The binder covered a patch of an XRE family transcriptional regulator from Comamonas terrigena where helices met neighbouring loops. This surface mixed nonpolar proline, valine and leucine side chains with positively charged lysines and arginines.

Target sequence: MAAVPKVKPNPEVVLSKATLNAAMQLGLNNAELAKVLGISEPSISRIASGSRHIDPHSREGQTALILVRIFRALDLLVGGDSSARNAWMTSHNKVIASVPKAAIQTVPGLVHTIDYLDGMKGAA

Starting nanobody sequence: QVQLQESGGGLVQAGGSLRLSCAASGNTFSLDFMGWYRQAPGKEREFVAAILLDVDTEYADSVKGRFTISRDNAKNTVYLQMNSLKPEDTAVYYCASFFTGYWGQGTQVTVSS

Predicted complex (target, then binder):
């Protein structure tokens, strides 16, 4: 039995890791991710360090899932091209009527963005 | 409303394999984050495996490399493929919807030495 503290694998860990990866891949800093999830920047830092996890039952868990879905849908459409992904996130989108990176920092914009991307997935 | 129906449990010799199935129904959000817990007699429930959407997976250290979680979106079914089973894997296995907190009734897995 190891004397080192154990890290429990659990569903909160899965969601937290996926969310942090999606944020990184979409080019979000901690302040922007905090706005997406509707929580404080210190809470984001605690999630990043592993001292806190995203609760799937919470509103932050629901928005985290949508963010992960946005990353995966976009990544599929651009074939894993990080440059194309960044360009899409930072360019004004006529249908969303905003820059996607800014749009996802509000709940209506987050939902509109995933709805847009879901509509595009069959075209890939 | 989420409904979860587990199947595939049973008695198996150590070293053997079983595949558990969880047929799920509910709205799309409630099915996006699914997984398995298990509870052995006299022990607390423990996490076994999770799948977020269809590719992001995580496993308990005790099952990593032996168990594989997967999802068939056409059937709304989550699977747990359990290989190289050990007596320590004996437990009731529960399918779970992590966003809703609902569990199935459980399926017994017994691994004999």
């Amino acid at each position: 039995m190891a004397a080192v503290p154990k890290v429990k694998p659990n569903p909160e860990v899965v969601l937290s890791k996926a969310t942090l990866n999606a944020a990184m891949q979409l080019g979000l800093n901690n302040a922007e991710l905090a706005k997406v999830l509707g929580i404080s920047e210190p809470s984001i830092s605690r999630i990043a360090s592993g001292s806190r996890h995203i609760d799937p039952h919470s509103r932050e868990g629901q928005t985290a899932l949508i963010l992960v879905r946005i990353f995966r849908a976009l990544d599929l459409l651009v074939g894993g091209d990080s440059s194309a992904r960044n360009a899409w996130m930072t360019s004004h989108n006529k249908v969303i009527a905003s820059v996607p990176k800014a749009a996802i920092q509000t709940v209506p914009g987050l939902v509109h963005t995933i709805d847009y991307l879901d509509g595009m997935k069959g075209a890939a | 409303q989420v409904q979860l129906q587990e199947s595939g449990g049973g008695l198996v010799q150590a070293g053997g394999s079983l595949r558990l199935s969880c047929a799920a129904s509910g709205n799309t959000f409630s099915l996006d984050f699914m997984g398995w817990y298990r509870q052995a007699p006299g022990k607390e429930r423990e996490f076994v495996a999770a799948i977020l959407l269809d590719v992001d997976t995580e496993y308990a250290d005790s099952v990593k490399g032996r168990f594989t979680i997967s999802r068939d979106n056409a059937k709304n079914t989550v699977y747990l493929q359990m290989n190289s089973l050990k007596p320590e894997d004996t437990a009731v296995y529960y399918c779970a919807s992590f966003f809703t907190g609902y569990w199935g009734q459980g399926t017994q897995v017994t691994v004999s030495s």

Residues were numbered sequentially along each chain, not by an antibody scheme. All structures were modelled, and every verdict on binding was a prediction drawn from the modelled interface, not a measurement. Each design was compared with its parent, the best sequence up to that point, and replacements always refer to the binder.

The first design combined L52K and V55W in CDR2, where L52 had rested on the target's V14 and L15, and V55 on its R72. Predicted affinity was far lower, and no reliable pose emerged. A charge against nonpolar side chains, or the bulk of tryptophan, may have been responsible. The starting sequence remained the parent.

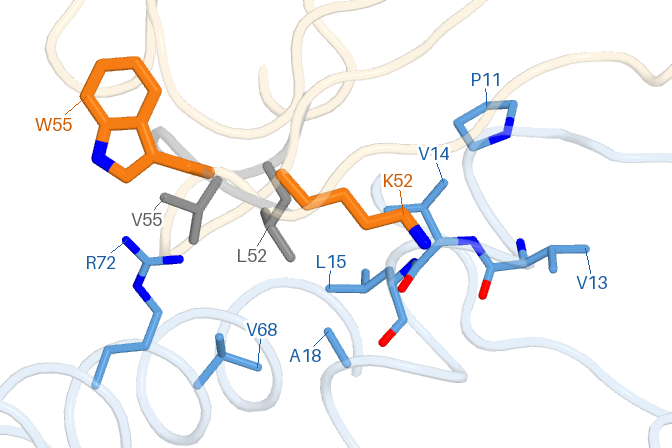
L52K and V55W are overlaid on the parent's pose near target V14, L15 and R72, with old side chains gray, new ones orange and target residues blue. Throughout, dashed lines are the polar contacts of just the one model drawn; the description keeps to bonds found in a majority of the models.

F33W and F99W enlarged two aromatic rings. F33 in CDR1 had contacted target P11, V14, L15 and P56, while F99 in CDR3 had met L15, P56 and L65 and made a backbone hydrogen bond to H57. The calculation strongly disfavored the pair and could not place the binder confidently. Perhaps the larger rings did not fit.

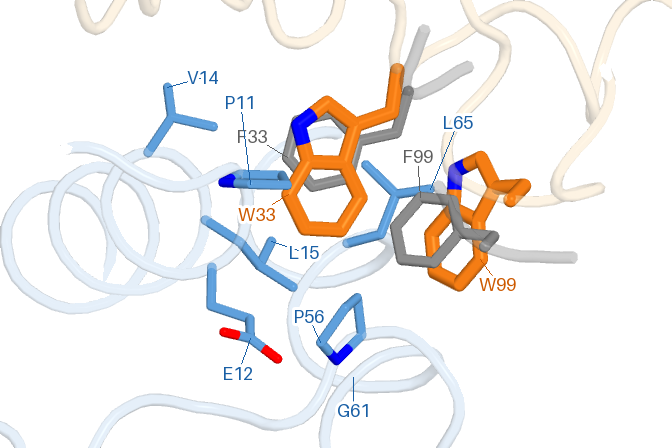
F33W and F99W are shown with target P11, V14, L15, P56 and L65.

F99W was then paired with D32F, at a CDR1 aspartate that had lain against target L65. The modelled interaction got much weaker, with no dependable pose, so the parent stayed. Tryptophan at 99 was a shared suspect, but it was never tried alone.

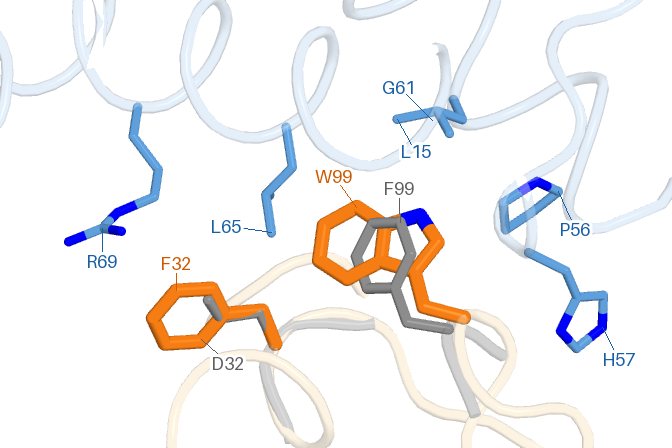
D32F and F99W are overlaid on the parent's pose beside target P56, H57, L65 and R69.

Next came F33Y and F98L, changing the ring over target P11, V14, L15 and P56 and a CDR3 ring that had leaned on P11. These were predicted to boost binding, and the design became the parent. The pose shifted: Y33 kept P11 and V14, while L98 only grazed P9 and P11. Binder F29 gained target P56 and H57, and binder D32 traded its L65 contact for a salt bridge with R69. Binder F47 and L53 lost target N10 and L65, respectively. The new seating may have mattered more than either side chain.

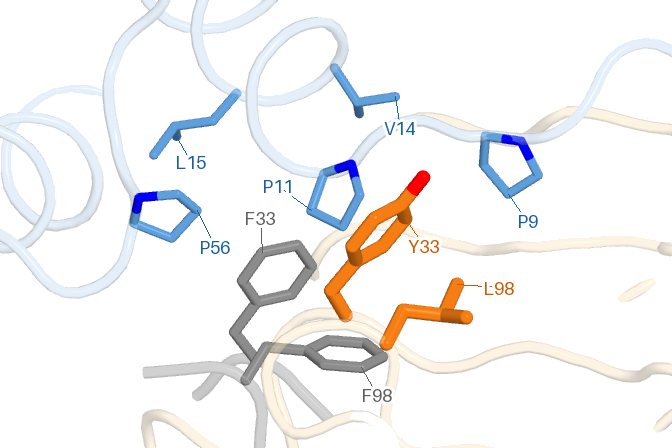
F33Y and F98L are shown among target P9, P11, V14, L15 and P56.

Y33Q and L98A replaced the tyrosine on target P11 and V14 and the leucine skimming P9 and P11. Predicted affinity fell sharply, the pose was uncertain, and both were dropped. Glutamine probably could not supply the flat surface that an aromatic ring offers a proline.

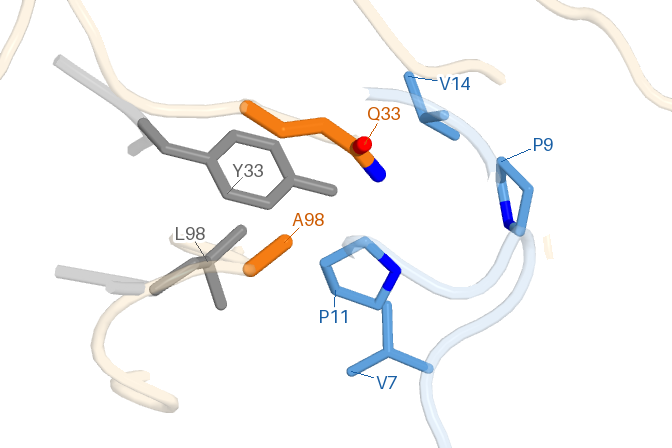
Y33Q and L98A are shown near target P9, P11 and V14.

D56P and L98G altered residues with only glancing contacts, D56 with target A18 and L98 with P9 and P11. The modelled interaction got stronger, and both were carried forward. The binder's new proline made no lasting contact, and G98 just brushed target V7 and P11. However, binder Y33 and W103 gained hydrogen bonds to the target backbone at P9 and P5, respectively, and binder T57 settled on V14. Removing the leucine may have let the target's N-terminal stretch approach, or proline may have steadied CDR2.

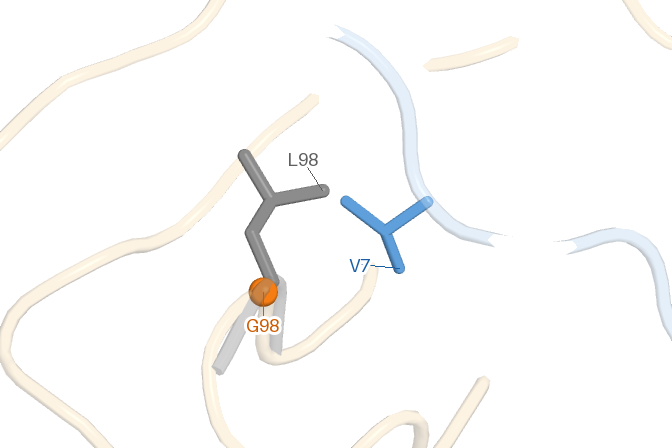
L98G is shown near target V7, with the old binder laid onto the new pose.

G98E and G101S added side chains to CDR3, where G98 had lightly touched target V7 and P11, and G101 had grazed V4 and V7. The calculation favored this design, which became the parent. E98 formed a salt bridge with target K8, while S101 had no consistent partner. Binder Y33 and Y37 lost hydrogen bonds to the target backbone, and binder R45 left target P5. The new charge pair plausibly outweighed those losses, though it was not isolated.

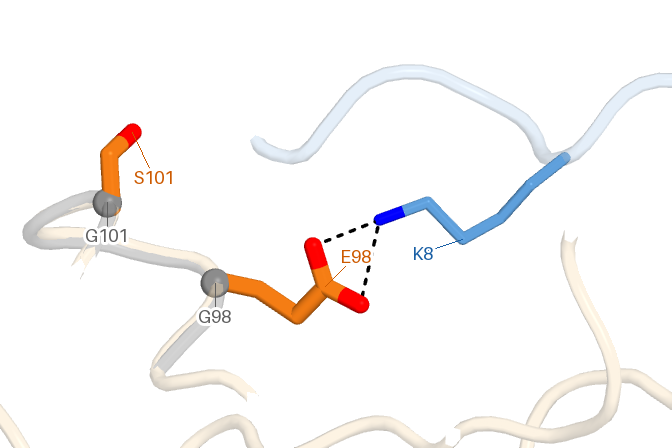
G98E and G101S are shown with target K8, with the old binder laid onto the new pose.

L53R and E98L replaced the leucine lying on target V68 and R69 and the glutamate paired with K8. They were predicted to be very harmful and were discarded, with no trustworthy pose. Arginine near the target's arginines could have been repelled, and leucine could not keep the salt bridge.

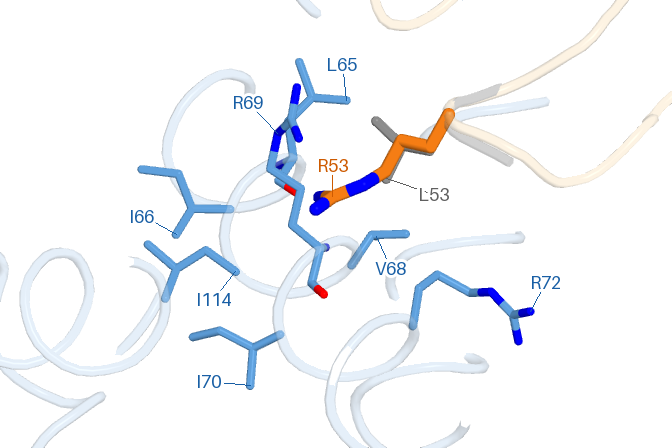
L53R is overlaid on the parent's pose near target V68, R69 and R72.

E98A and F99L trimmed the partner of target K8 and the ring now resting on P11, P56 and L65. Predicted affinity was much lower, and the binder found no convincing position. Losing a charge pair and an aromatic surface together probably cost too much, so the parent stood.

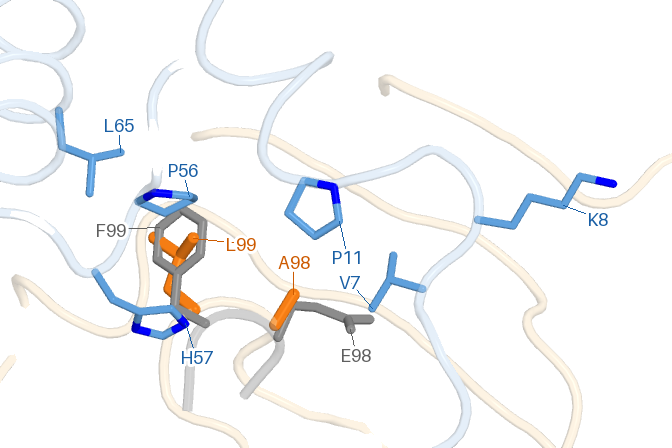
E98A and F99L are shown with target K8, P11, P56, H57 and L65.

In the next design, F29S changed a ring against target P56, H57 and L65, and D54G changed an aspartate salt-bridged to R72. This was predicted to diminish binding greatly and was not kept. In a shifted pose, S29 had no stable contact, G54 hardly reached R72, and binder F99 lost its hydrogen bond to target H57. A salt bridge gained between binder E58 and target K17 apparently could not compensate.

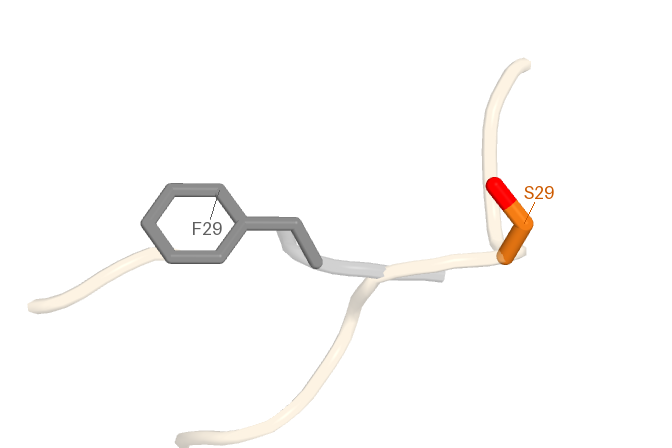
F29S is shown with the old binder laid onto the new pose, with no target residue near enough to draw.

V55R and E98D changed the valine on target R72 and the glutamate at K8. The calculation disfavored them heavily, leaving the parent in place. R55 formed a salt bridge with target D75 but lay close to the like-charged R72, and the shorter D98 lost K8 and merely grazed H57. The pose moved, giving binder L52, E58 and F99 new contacts but pulling F29 off target P56, H57 and L65. The new interactions seemed a poor exchange for the old.

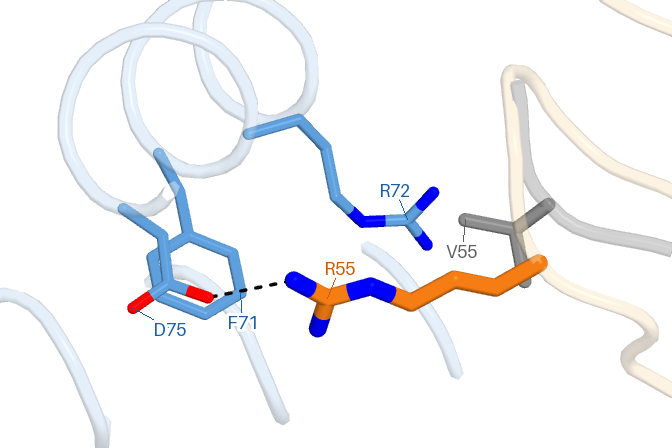
V55R is shown beside target F71, R72 and D75.

Y33N and L53A shrank the residues covering target P11 and V14, and V68 and R69, respectively. The modelled interaction weakened greatly and no firm pose remained, so neither was adopted. Both probably left nonpolar surface uncovered.

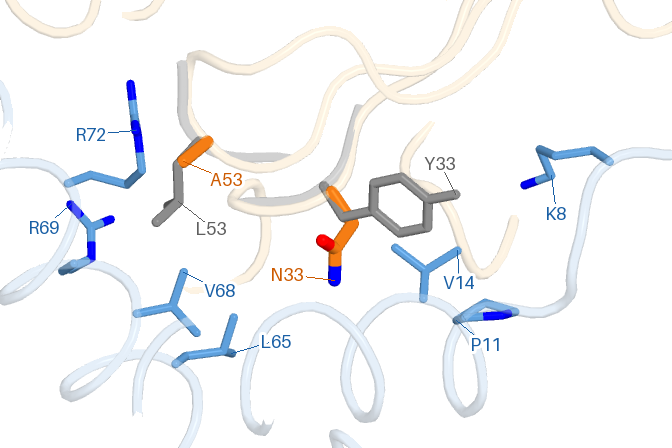
Y33N and L53A are overlaid on the parent's pose near target P11, V14, V68 and R69.

T28I and V55G involved a CDR1 threonine at the fringe of target R69 and the valine against R72. Predicted affinity dropped steeply, without a credible pose, and the parent was retained. Glycine may have given up packing and loosened CDR2, although an effect of isoleucine could not be excluded.

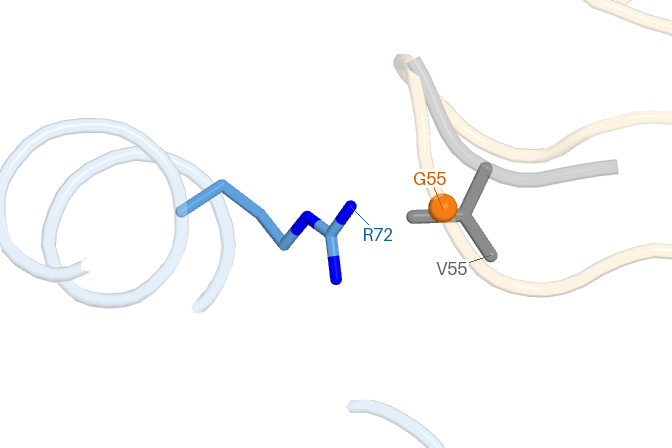
V55G is shown beside target R72.

L52Y and L53Y put rings in place of leucines, the former lightly touching target V14, A18 and L65, the latter seated on V68 and R69. The pair was strongly disfavored by the calculation and set aside. With no reliable pose to inspect, crowding against the helices was only a plausible guess.

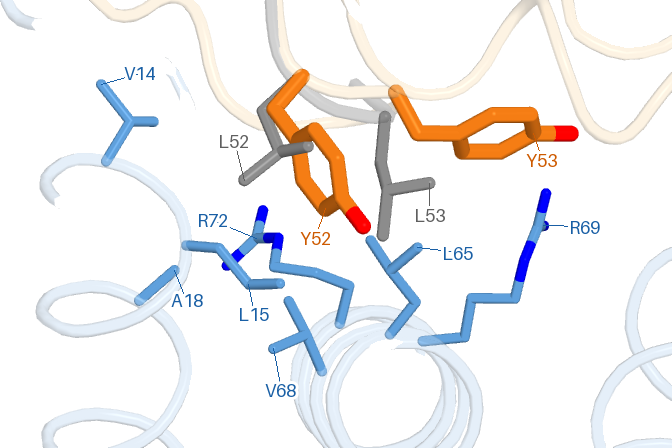
L52Y and L53Y are overlaid on the parent's pose among target V14, A18, L65, V68 and R69.

D32T and Y33F changed the aspartate that now both touched target L65 and paired with R69, and the tyrosine on P11 and V14. They were predicted to be highly harmful, gave no secure pose and were dropped. Phenylalanine had packed well in the starting design, which cast suspicion on the lost charge, though the hydroxyl might have mattered in this parent.

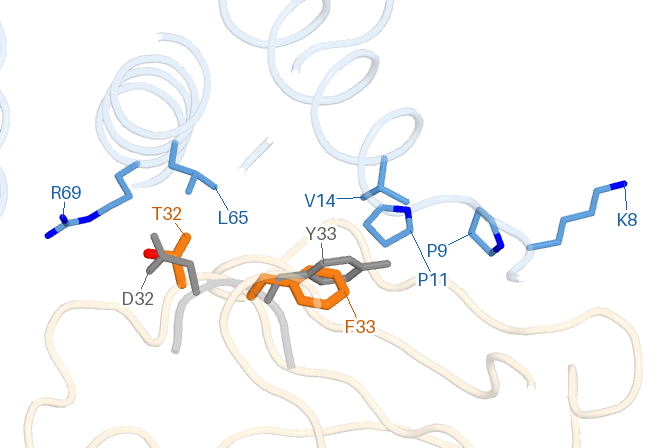
D32T and Y33F are shown with target P11, V14, L65 and R69.

D32E and D54G altered the aspartates paired with target R69 and R72, respectively. The modelled interaction became far weaker, the pose was unresolved, and the parent stayed. Glutamate kept the charge, so its extra length or the missing acid at 54 could have been the cause.

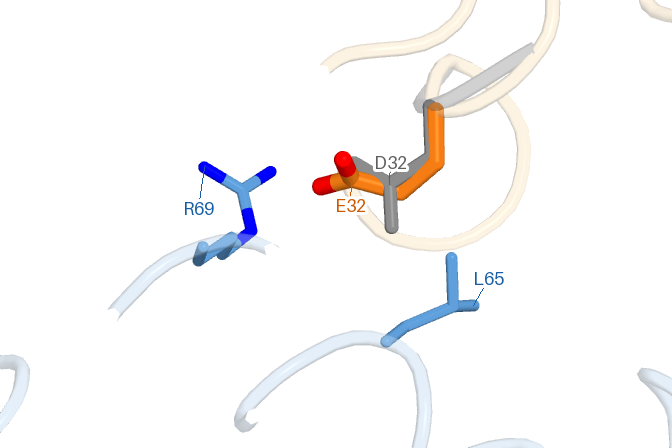
D32E is overlaid on the parent's pose near target L65 and R69.

D32N and F99L changed the partner of target R69 and the ring on P11, P56 and L65. Predicted affinity was far below the parent's, with no confident placement. Asparagine preserved shape without charge, and leucine preserved nonpolar character without a ring, so either loss may have counted.

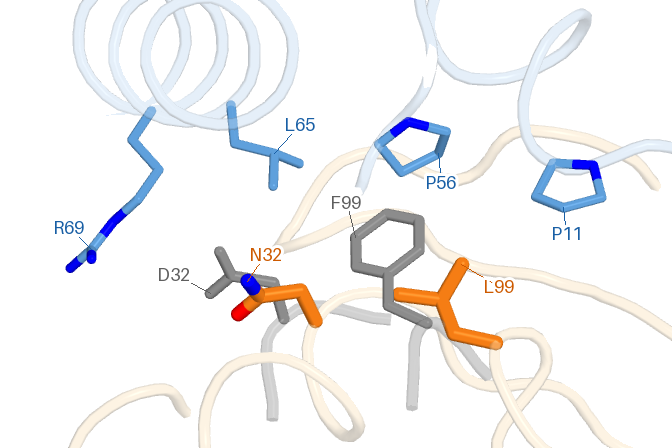
D32N and F99L are shown with target P11, P56, L65 and R69.

The best design overall was therefore the seventh, carrying F33Y, D56P, F98E and G101S relative to the start. Its predicted binding was far stronger than the starting nanobody's, although its modelled interface was only moderately confident.

Final sequence: QVQLQESGGGLVQAGGSLRLSCAASGNTFSLDYMGWYRQAPGKEREFVAAILLDVPTEYADSVKGRFTISRDNAKNTVYLQMNSLKPEDTAVYYCASEFTSYWGQGTQVTVSS

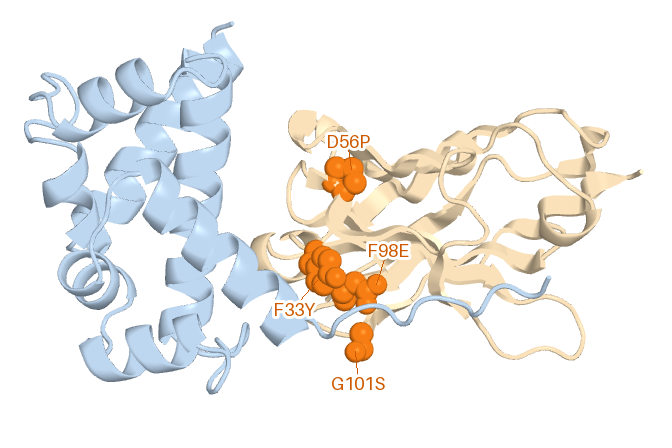
The final complex shows the target in pale blue and the binder in pale orange, with side chains that differ from the start as orange spheres.

The predictions favored a binder with nonpolar packing flanked by acids. Aromatic F29 and F99 covered the target's P56, H57 and L65 region, Y33 covered P11 and V14, and the mid-sized aliphatic L53 and V55 lay on V68, R69 and R72. Binder D32, D54, E58 and E98 paired with target R69, R72, K6 and K8, respectively. The calculation disfavored designs that put positive charges in CDR2, swapped the packing residues for much bulkier or smaller ones, or removed or resized the acids at 32, 54 and 98. Because replacements always came in pairs, these preferences remained inferences about individual positions.